Substitutions in a minibinder against a Streptomyces anti-sigma factor antagonist

The target is an anti-sigma factor antagonist from Streptomyces.

Target sequence: MDLHLETSQPREDVLVISIEGEVDVYTAPQLRDCFREQLQVGGTWGHVVLECSKVSFFDSTAIGVSVFILKSLRRRSPDGQLAVVVAAGGKIEKIMRITGLSKVYRVFESMDSCLAGLTPASVETPAA

Starting binder: SAEKYLKFFKSEESIREGFKLQVAKEERRRLLKKHGGSVRKAFAEYIERNENLRDAFEVALAQ

Predicted structure:
Amino acid sequence: MDLHLETSQPREDVLVISIEGEVDVYTAPQLRDCFREQLQVGGTWGHVVLECSKVSFFDSTAIGVSVFILKSLRRRSPDGQLAVVVAAGGKIEKIMRITGLSKVYRVFESMDSCLAGLTPASVETPAA
Amino acid sequence: SAEKYLKFFKSEESIREGFKLQVAKEERRRLLKKHGGSVRKAFAEYIERNENLRDAFEVALAQ
């Protein structure tokens, strides 16, 4: 229960999942379920952003959920990207830099730069 | 080889730091003992056997 999740859609093509707390073996299913709920609802988004500036712990189980999200995005739209917003100089940024996982994700230090960096990728025309 | 996953690290220091960050202390000891003290071989085996990390790096390799 040390995980808080909120969703938003600040741009037609972008789903944001804002995460606060710890993402580990005990809490990562909550993140995956949150995303699965968004898949069920559907919509126009083709990109997913994990806003992680308030995340205090992010392990290999969290990485596994992020790969699941990326693979799911690609099924909706081949151009869909998974982006991660991190606190500059924070632990998540260090993990991404040191482990080389920035080759898997787009990594940004702010929501503003993240949105500017994502090329529009809307999916599914809304039902008439 | 499993060492293919390590090409995404910028340096040997980054490999050592990543090993420390990603692998619990007791598992680090076991893997290092198994691999004669080689961090590269130890971490490569861990990545290959950790489905979450392996999948992430396989995505990076496919790009």

All structures and outcomes here come from computed predictions, and no affinity has been measured.

The first candidate is N52→A. In the starting binder, which is the working design for now, N52 sits in helix 5, hydrogen-bonds to the backbone of target S60 and rests against S60 and G64. Honestly, the N52→A mutant looks like a step backward in the prediction. It cannot be placed reliably on the target, plausibly because a methyl group neither makes that bond nor fills the space.

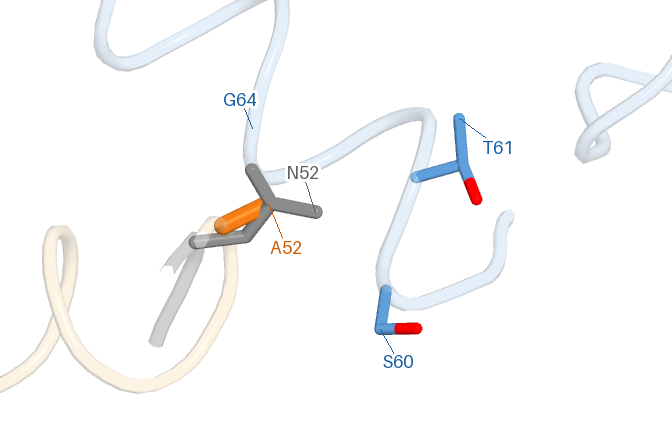
N52→A near target S60, T61 and G64, with the old side chain gray, the new one orange and target residues blue. Dashes in these pictures mark polar contacts in a single prediction; the description keeps to bonds found in a majority of the models.

Next is N50→H, at a loop residue that hydrogen-bonds to target S60. Entry for N50→H: relative to the working design, predicted binding deteriorates. The binding mode becomes uncertain. Histidine can form hydrogen bonds, but its ring may present them in an unsuitable geometry.

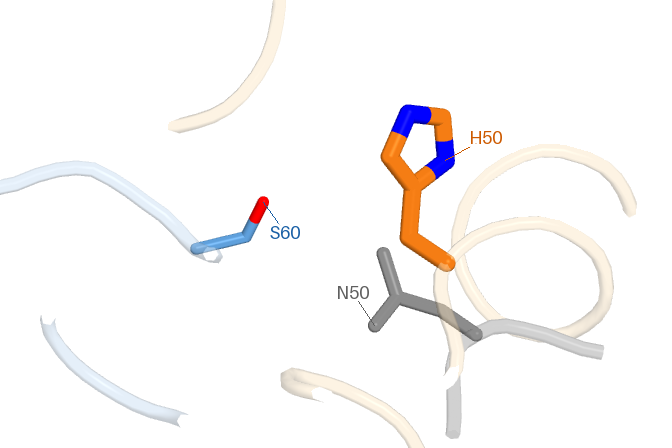
N50→H beside target S60.

F9→L and A56→V come together. Loop residue F9 lies against target I98 and T99, while A56 in helix 5 only grazes target I63, V67, L101 and V104. Predicted binding with the pair worsens, and no dependable complex emerges. Valine's branched side chain is less suited to a helix and leucine is smaller than phenylalanine, so either could contribute.

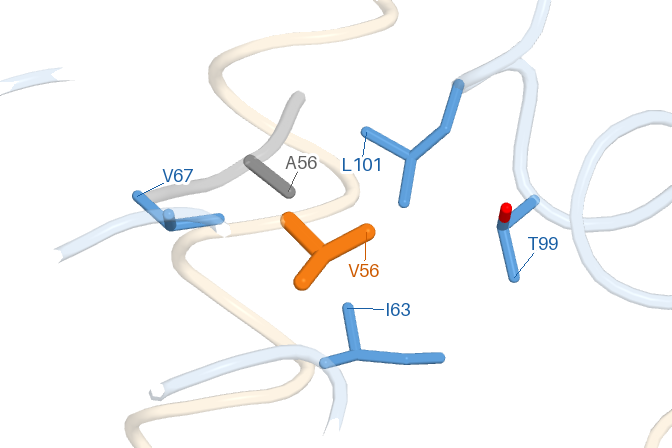
A56→V among target I63, V67, T99 and L101.

Another candidate combines S14→Y with A56→M. S14, in helix 2, just brushes target I98, and A56 lies at the edge of the same nonpolar patch. Honestly, this double mutant looks like a wash in the model. M56 settles against target I63, V67 and L101, Y14 skims R97 and I98, and binder Q22 loses its contact with target T99. Flexible methionine seems to fit the patch, but the pair brings no net gain and is not kept.

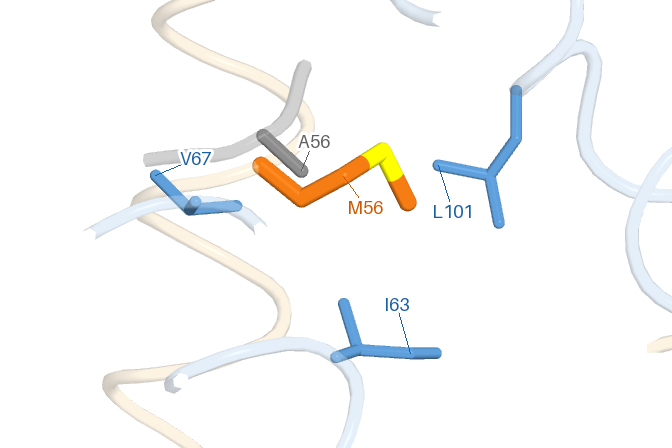
A56→M with target I63, V67 and L101.

D55→F replaces a helix 5 residue in faint contact with target V67 and K71. Entry for D55→F: computed binding deteriorates against the working design. The complex is no longer well defined. A charge near the target's lysine may be useful, or the ring may be too bulky.

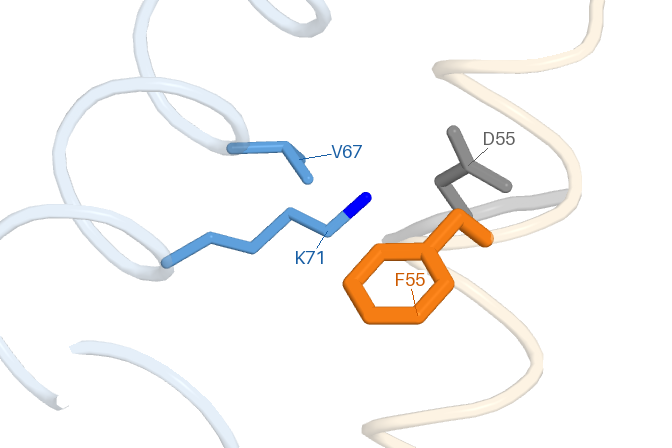
D55→F near target V67 and K71.

N52→D returns to the asparagine that bonds to the backbone of target S60 and touches G64. Modelled binding with N52→D worsens, with no trustworthy placement. Aspartate has almost the same shape, but it is charged and cannot donate a hydrogen bond, which suggests that the neutral amide matters.

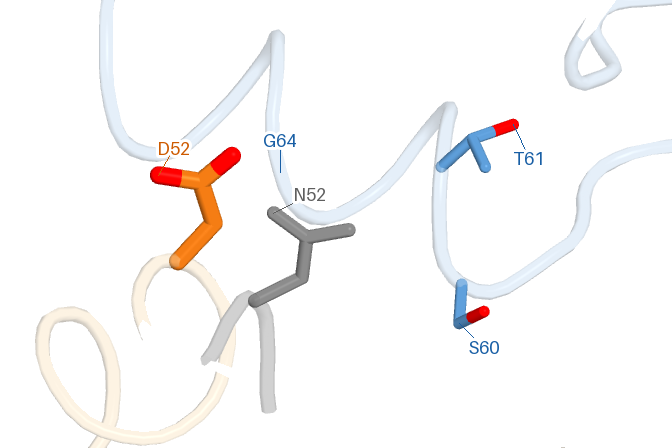
N52→D with target S60, T61 and G64.

A56→R is paired with F57→S. In helix 5, A56 borders target I63, V67, L101 and V104, and F57 leans on L101. Honestly, the pair looks like a predicted step backward. The model finds no convincing arrangement. Adding a charge beside a nonpolar patch and removing an aromatic ring could each be costly, and their effects cannot be separated.

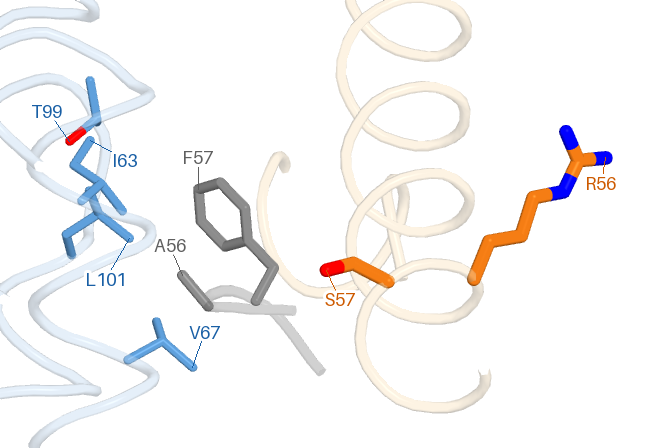
A56→R and F57→S, laid onto the earlier design's pose, near target I63, V67, T99 and L101.

F8→A and F9→R remove neighbouring rings: F8 in helix 1 contacts target K103, and F9 contacts target I98 and T99. Entry for this pair: predicted binding persists unchanged. Neither new residue keeps a stable contact, and binder Q22 leaves target T99. Elsewhere, binder L21, V59 and A60 pick up target K91, V104 and G100, respectively, which may compensate. The rings appear replaceable, but the working design stays as it is.

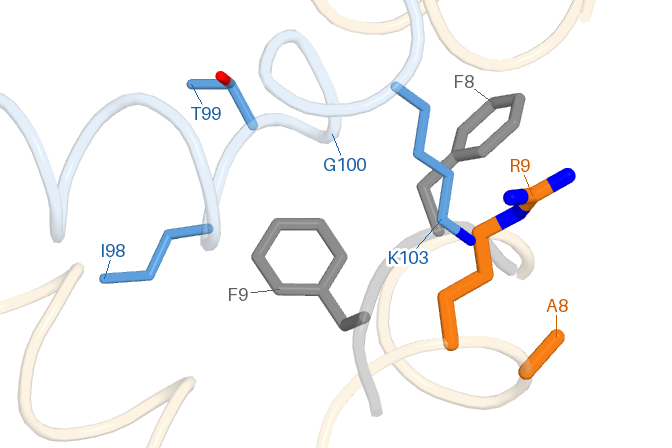
F8→A and F9→R near target I98, T99, G100 and K103.

L21→V shortens a helix 2 residue that lightly touches target I95 and I98. Computed binding with L21→V holds. V21 sits more closely against both isoleucines, and binder Q63 gains hydrogen bonds to target R74 and the K103 backbone. The contacts do not explain why no advantage follows, and leucine is retained.

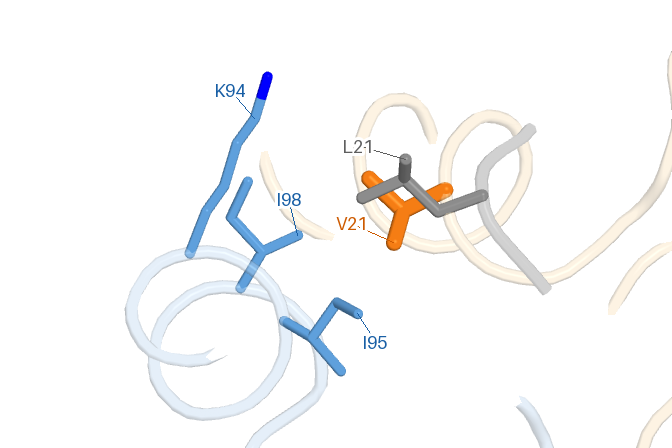
L21→V beside target K94, I95 and I98.

N50→Q and L53→F both enlarge residues at target S60, which N50 hydrogen-bonds to and L53 presses against from helix 5. Honestly, the modelled mutant looks like a step backward. Its position on the target is unresolved. Crowding around the serine is a reasonable guess, though neither substitution can be singled out.

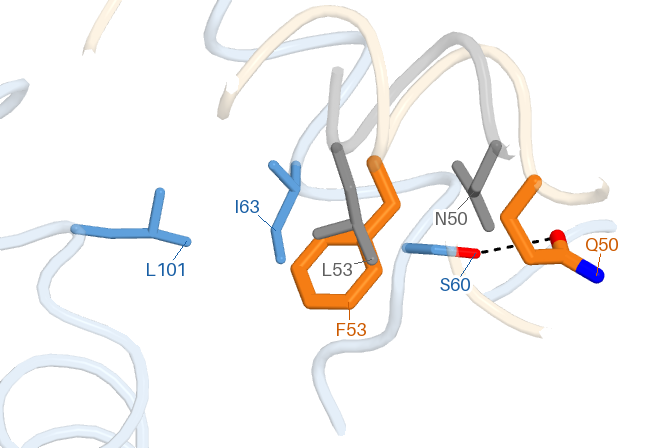
N50→Q and L53→F around target S60, I63 and L101.

S14→D and G18→F alter helix 2, where both old residues make only glancing contact with target I98. Entry for S14→D with G18→F: relative to the working design, predicted binding improves. F18 lies against target I98 and T99, while D14 remains peripheral. Binder L21 gains target K91, and Q22 now bonds to the target F58 backbone and contacts D59. Binder F9 and Q22 give up target T99, and N52 loses its backbone bond to S60. A ring filling the space left by glycine is the likelier cause, although it is not tested alone. Both substitutions enter the working design.

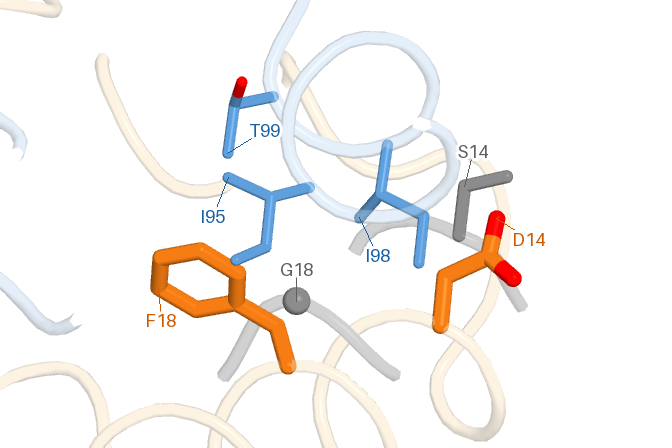
G18→F and S14→D with target I95, I98 and T99.

The following candidate reverts D14→S and adds N52→Q. D14 hardly reaches target I98, and N52 still rests on target S60 and G64. Binding with this pair is predicted to worsen. S14 stays at the margin, while Q52 keeps G64 but trades S60 for T61. The longer amide may overshoot its site, though losing the aspartate could also count.

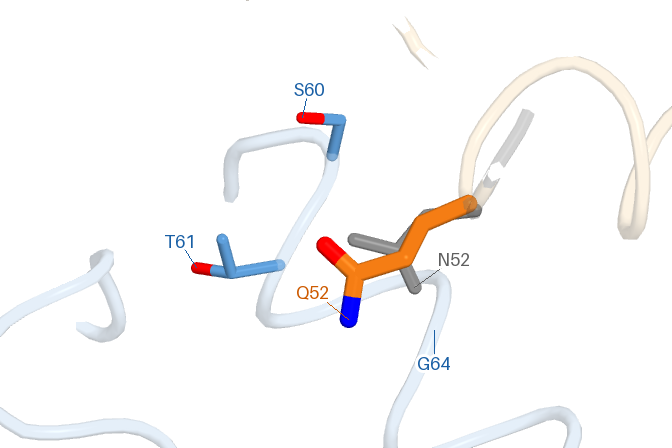
N52→Q near target S60, T61 and G64.

L21→F arrives with A56→S. In the working design, L21 contacts target K91 and A56 now contacts target L101. Honestly, this mutant looks like a large step backward in the calculation. F21 spreads over target F58, K91 and I95, and binder F18 gains I95, but S56 only skirts target I63, V67 and L101. A hydroxyl may be unwelcome at that nonpolar patch, or the added ring may strain the fit. Extra contacts evidently need not mean a better prediction.

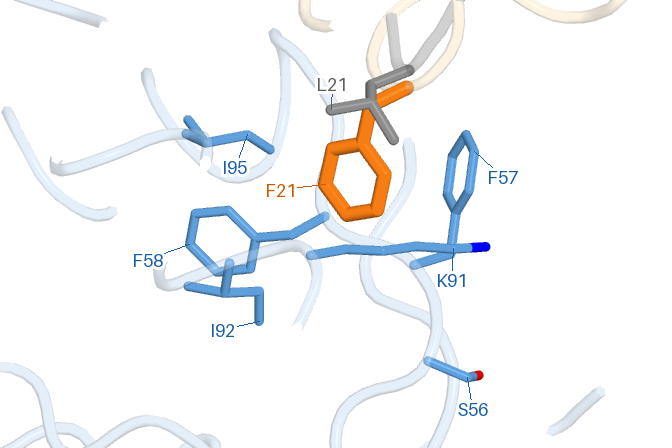
L21→F among target S56, F57, F58, K91, I92 and I95.

A60→V changes a helix 5 alanine that scarcely meets target G100 and V104. Entry for A60→V: computed binding improves over the working design. V60 nestles against target G100 and L101. Glycine has no side chain, so it probably leaves a hollow that valine fills better than alanine does. V60 is carried forward.

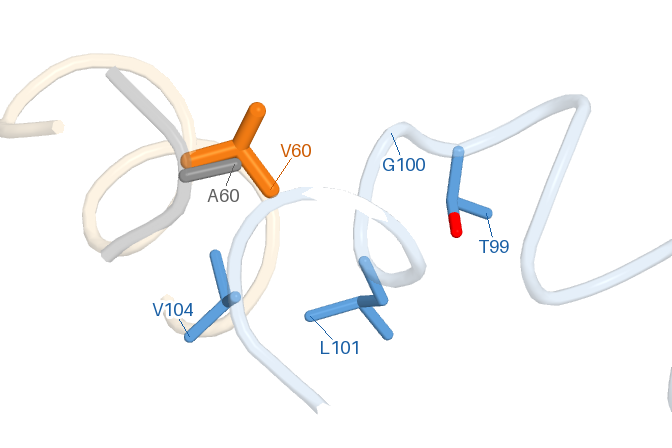
Binder A60→V with target T99, G100, L101 and V104.

Q22→K replaces the helix 2 glutamine that now hydrogen-bonds to the target backbone at F58 and S60 and rests on D59. Predicted binding with Q22→K worsens sharply. K22 keeps the F58 bond and touches I95 but loses S60 and D59. New contacts of binder F9 with target T99, and of binder E17 and L21 with target K94, do not make up the difference. An amide both donates and accepts hydrogen bonds, whereas lysine only donates, which likely suits this backbone less well.

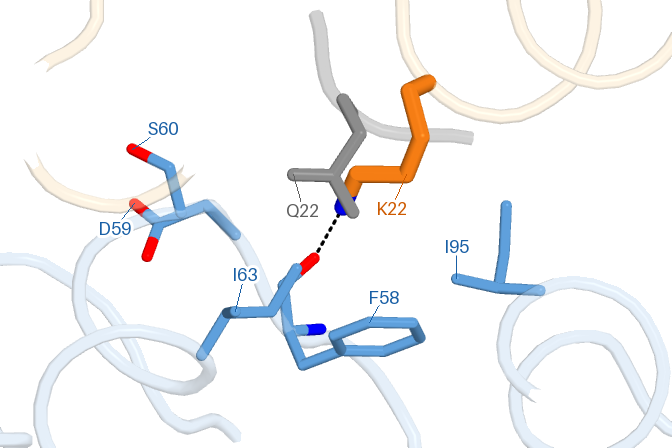
Q22→K near target F58, D59, S60, I63 and I95.

F8→L trims a helix 1 ring that by now only brushes target T99. Honestly, the F8→L mutant looks like an improvement in the model. L8 merely grazes target I98, while binder D14 moves onto I98 and F18 moves off it. The contacts offer no clear explanation, though a small repositioning of the binder is possible. L8 joins the working design.

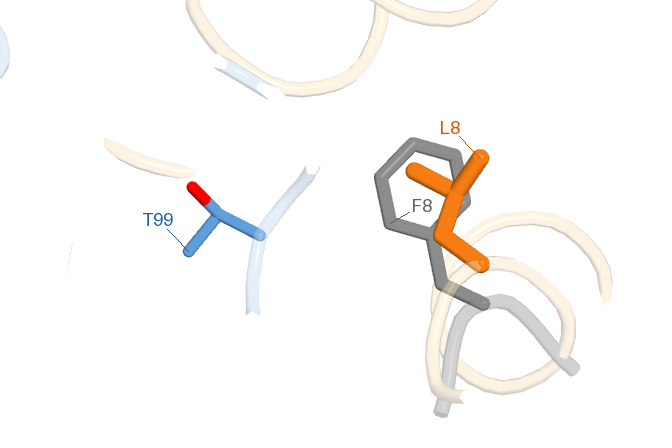
F8→L near target T99.

L53→A shrinks the helix 5 leucine lying against target S60. Entry for L53→A: relative to the working design, expected binding deteriorates. A53 has no lasting contact with the target, although binder L21 gains target I95. Leucine probably supplies a snug cover for the serine that alanine is too short to provide.

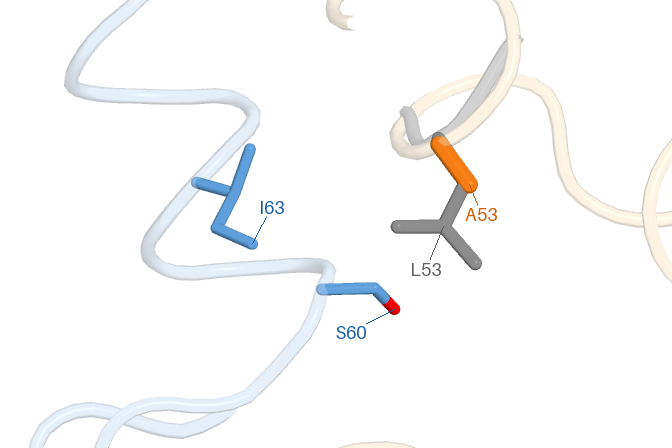
L53→A beside target S60 and I63.

N52→L puts a nonpolar side chain in place of the asparagine resting on target S60 and G64. Modelled binding with N52→L worsens. Like glutamine, L52 contacts T61 and G64 instead, and binder Q63 loses its hydrogen bond to target R74. Taken together, the variants here suggest a need for asparagine's particular size and neutral polarity, even without its original backbone bond.

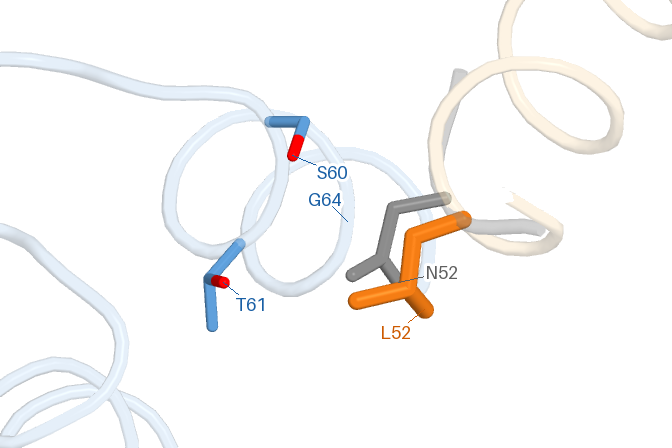
N52→L with target S60, T61 and G64.

F57→Y adds a hydroxyl to the helix 5 ring that now contacts target T99. Honestly, the F57→Y mutant looks like a major step backward in predicted binding. Y57 still meets T99, and binder F18 regains target I98, so the contacts do not account for the drop. The hydroxyl may be buried without a partner.

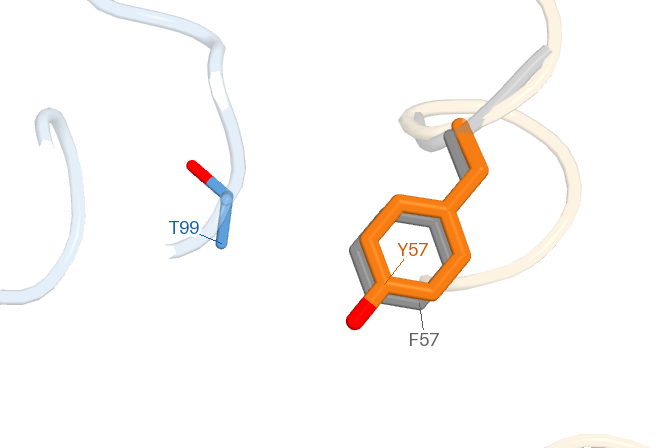
Binder F57→Y against target T99.

The best design overall carries F8→L, S14→D, G18→F and A60→V. It is predicted to bind far better than the starting binder, and its interface is modelled with confidence.

Final binder: SAEKYLKLFKSEEDIREFFKLQVAKEERRRLLKKHGGSVRKAFAEYIERNENLRDAFEVVLAQ

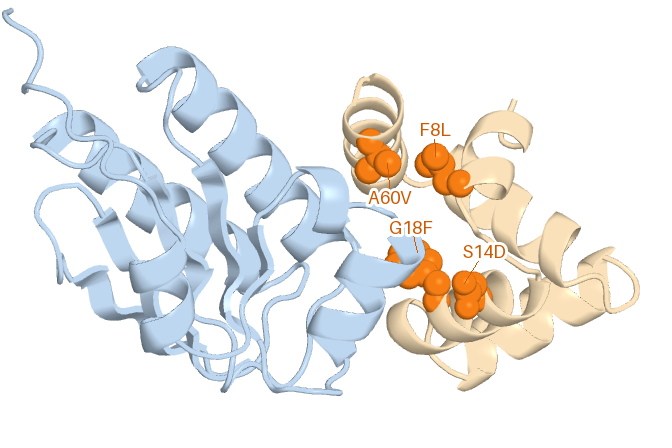
The final complex, with the target pale blue, the binder pale orange and side chains that differ from the start as orange spheres.

The predictions favor precise polar contacts along target F58 to S60. Binder Q22 bonds to the backbone there, N50 bonds to S60, and N52 and L53 close around that serine. These positions appear to want neutral amides of their present lengths, with leucine at 53.

On the neighbouring, largely nonpolar surface, the predictions favor hydrophobic side chains of matching size: binder F18 against target I63, I95 and T99, F57 against T99, V60 against G100 and L101, and V59 against V104. Around the edges, binder E17 forms a salt bridge with target K94, L21 lies along target K91 and K94, F9 and D14 meet target I98, and Q63 bonds to target R74. Leucine is preferred to phenylalanine at binder position 8, for reasons that remain unclear.

The models argue against lysine at binder position 22, histidine at 50, any tested replacement at 52, alanine at 53, phenylalanine at 55 and tyrosine at 57. Polar or charged residues at 56 also look risky, although they appear only alongside other substitutions.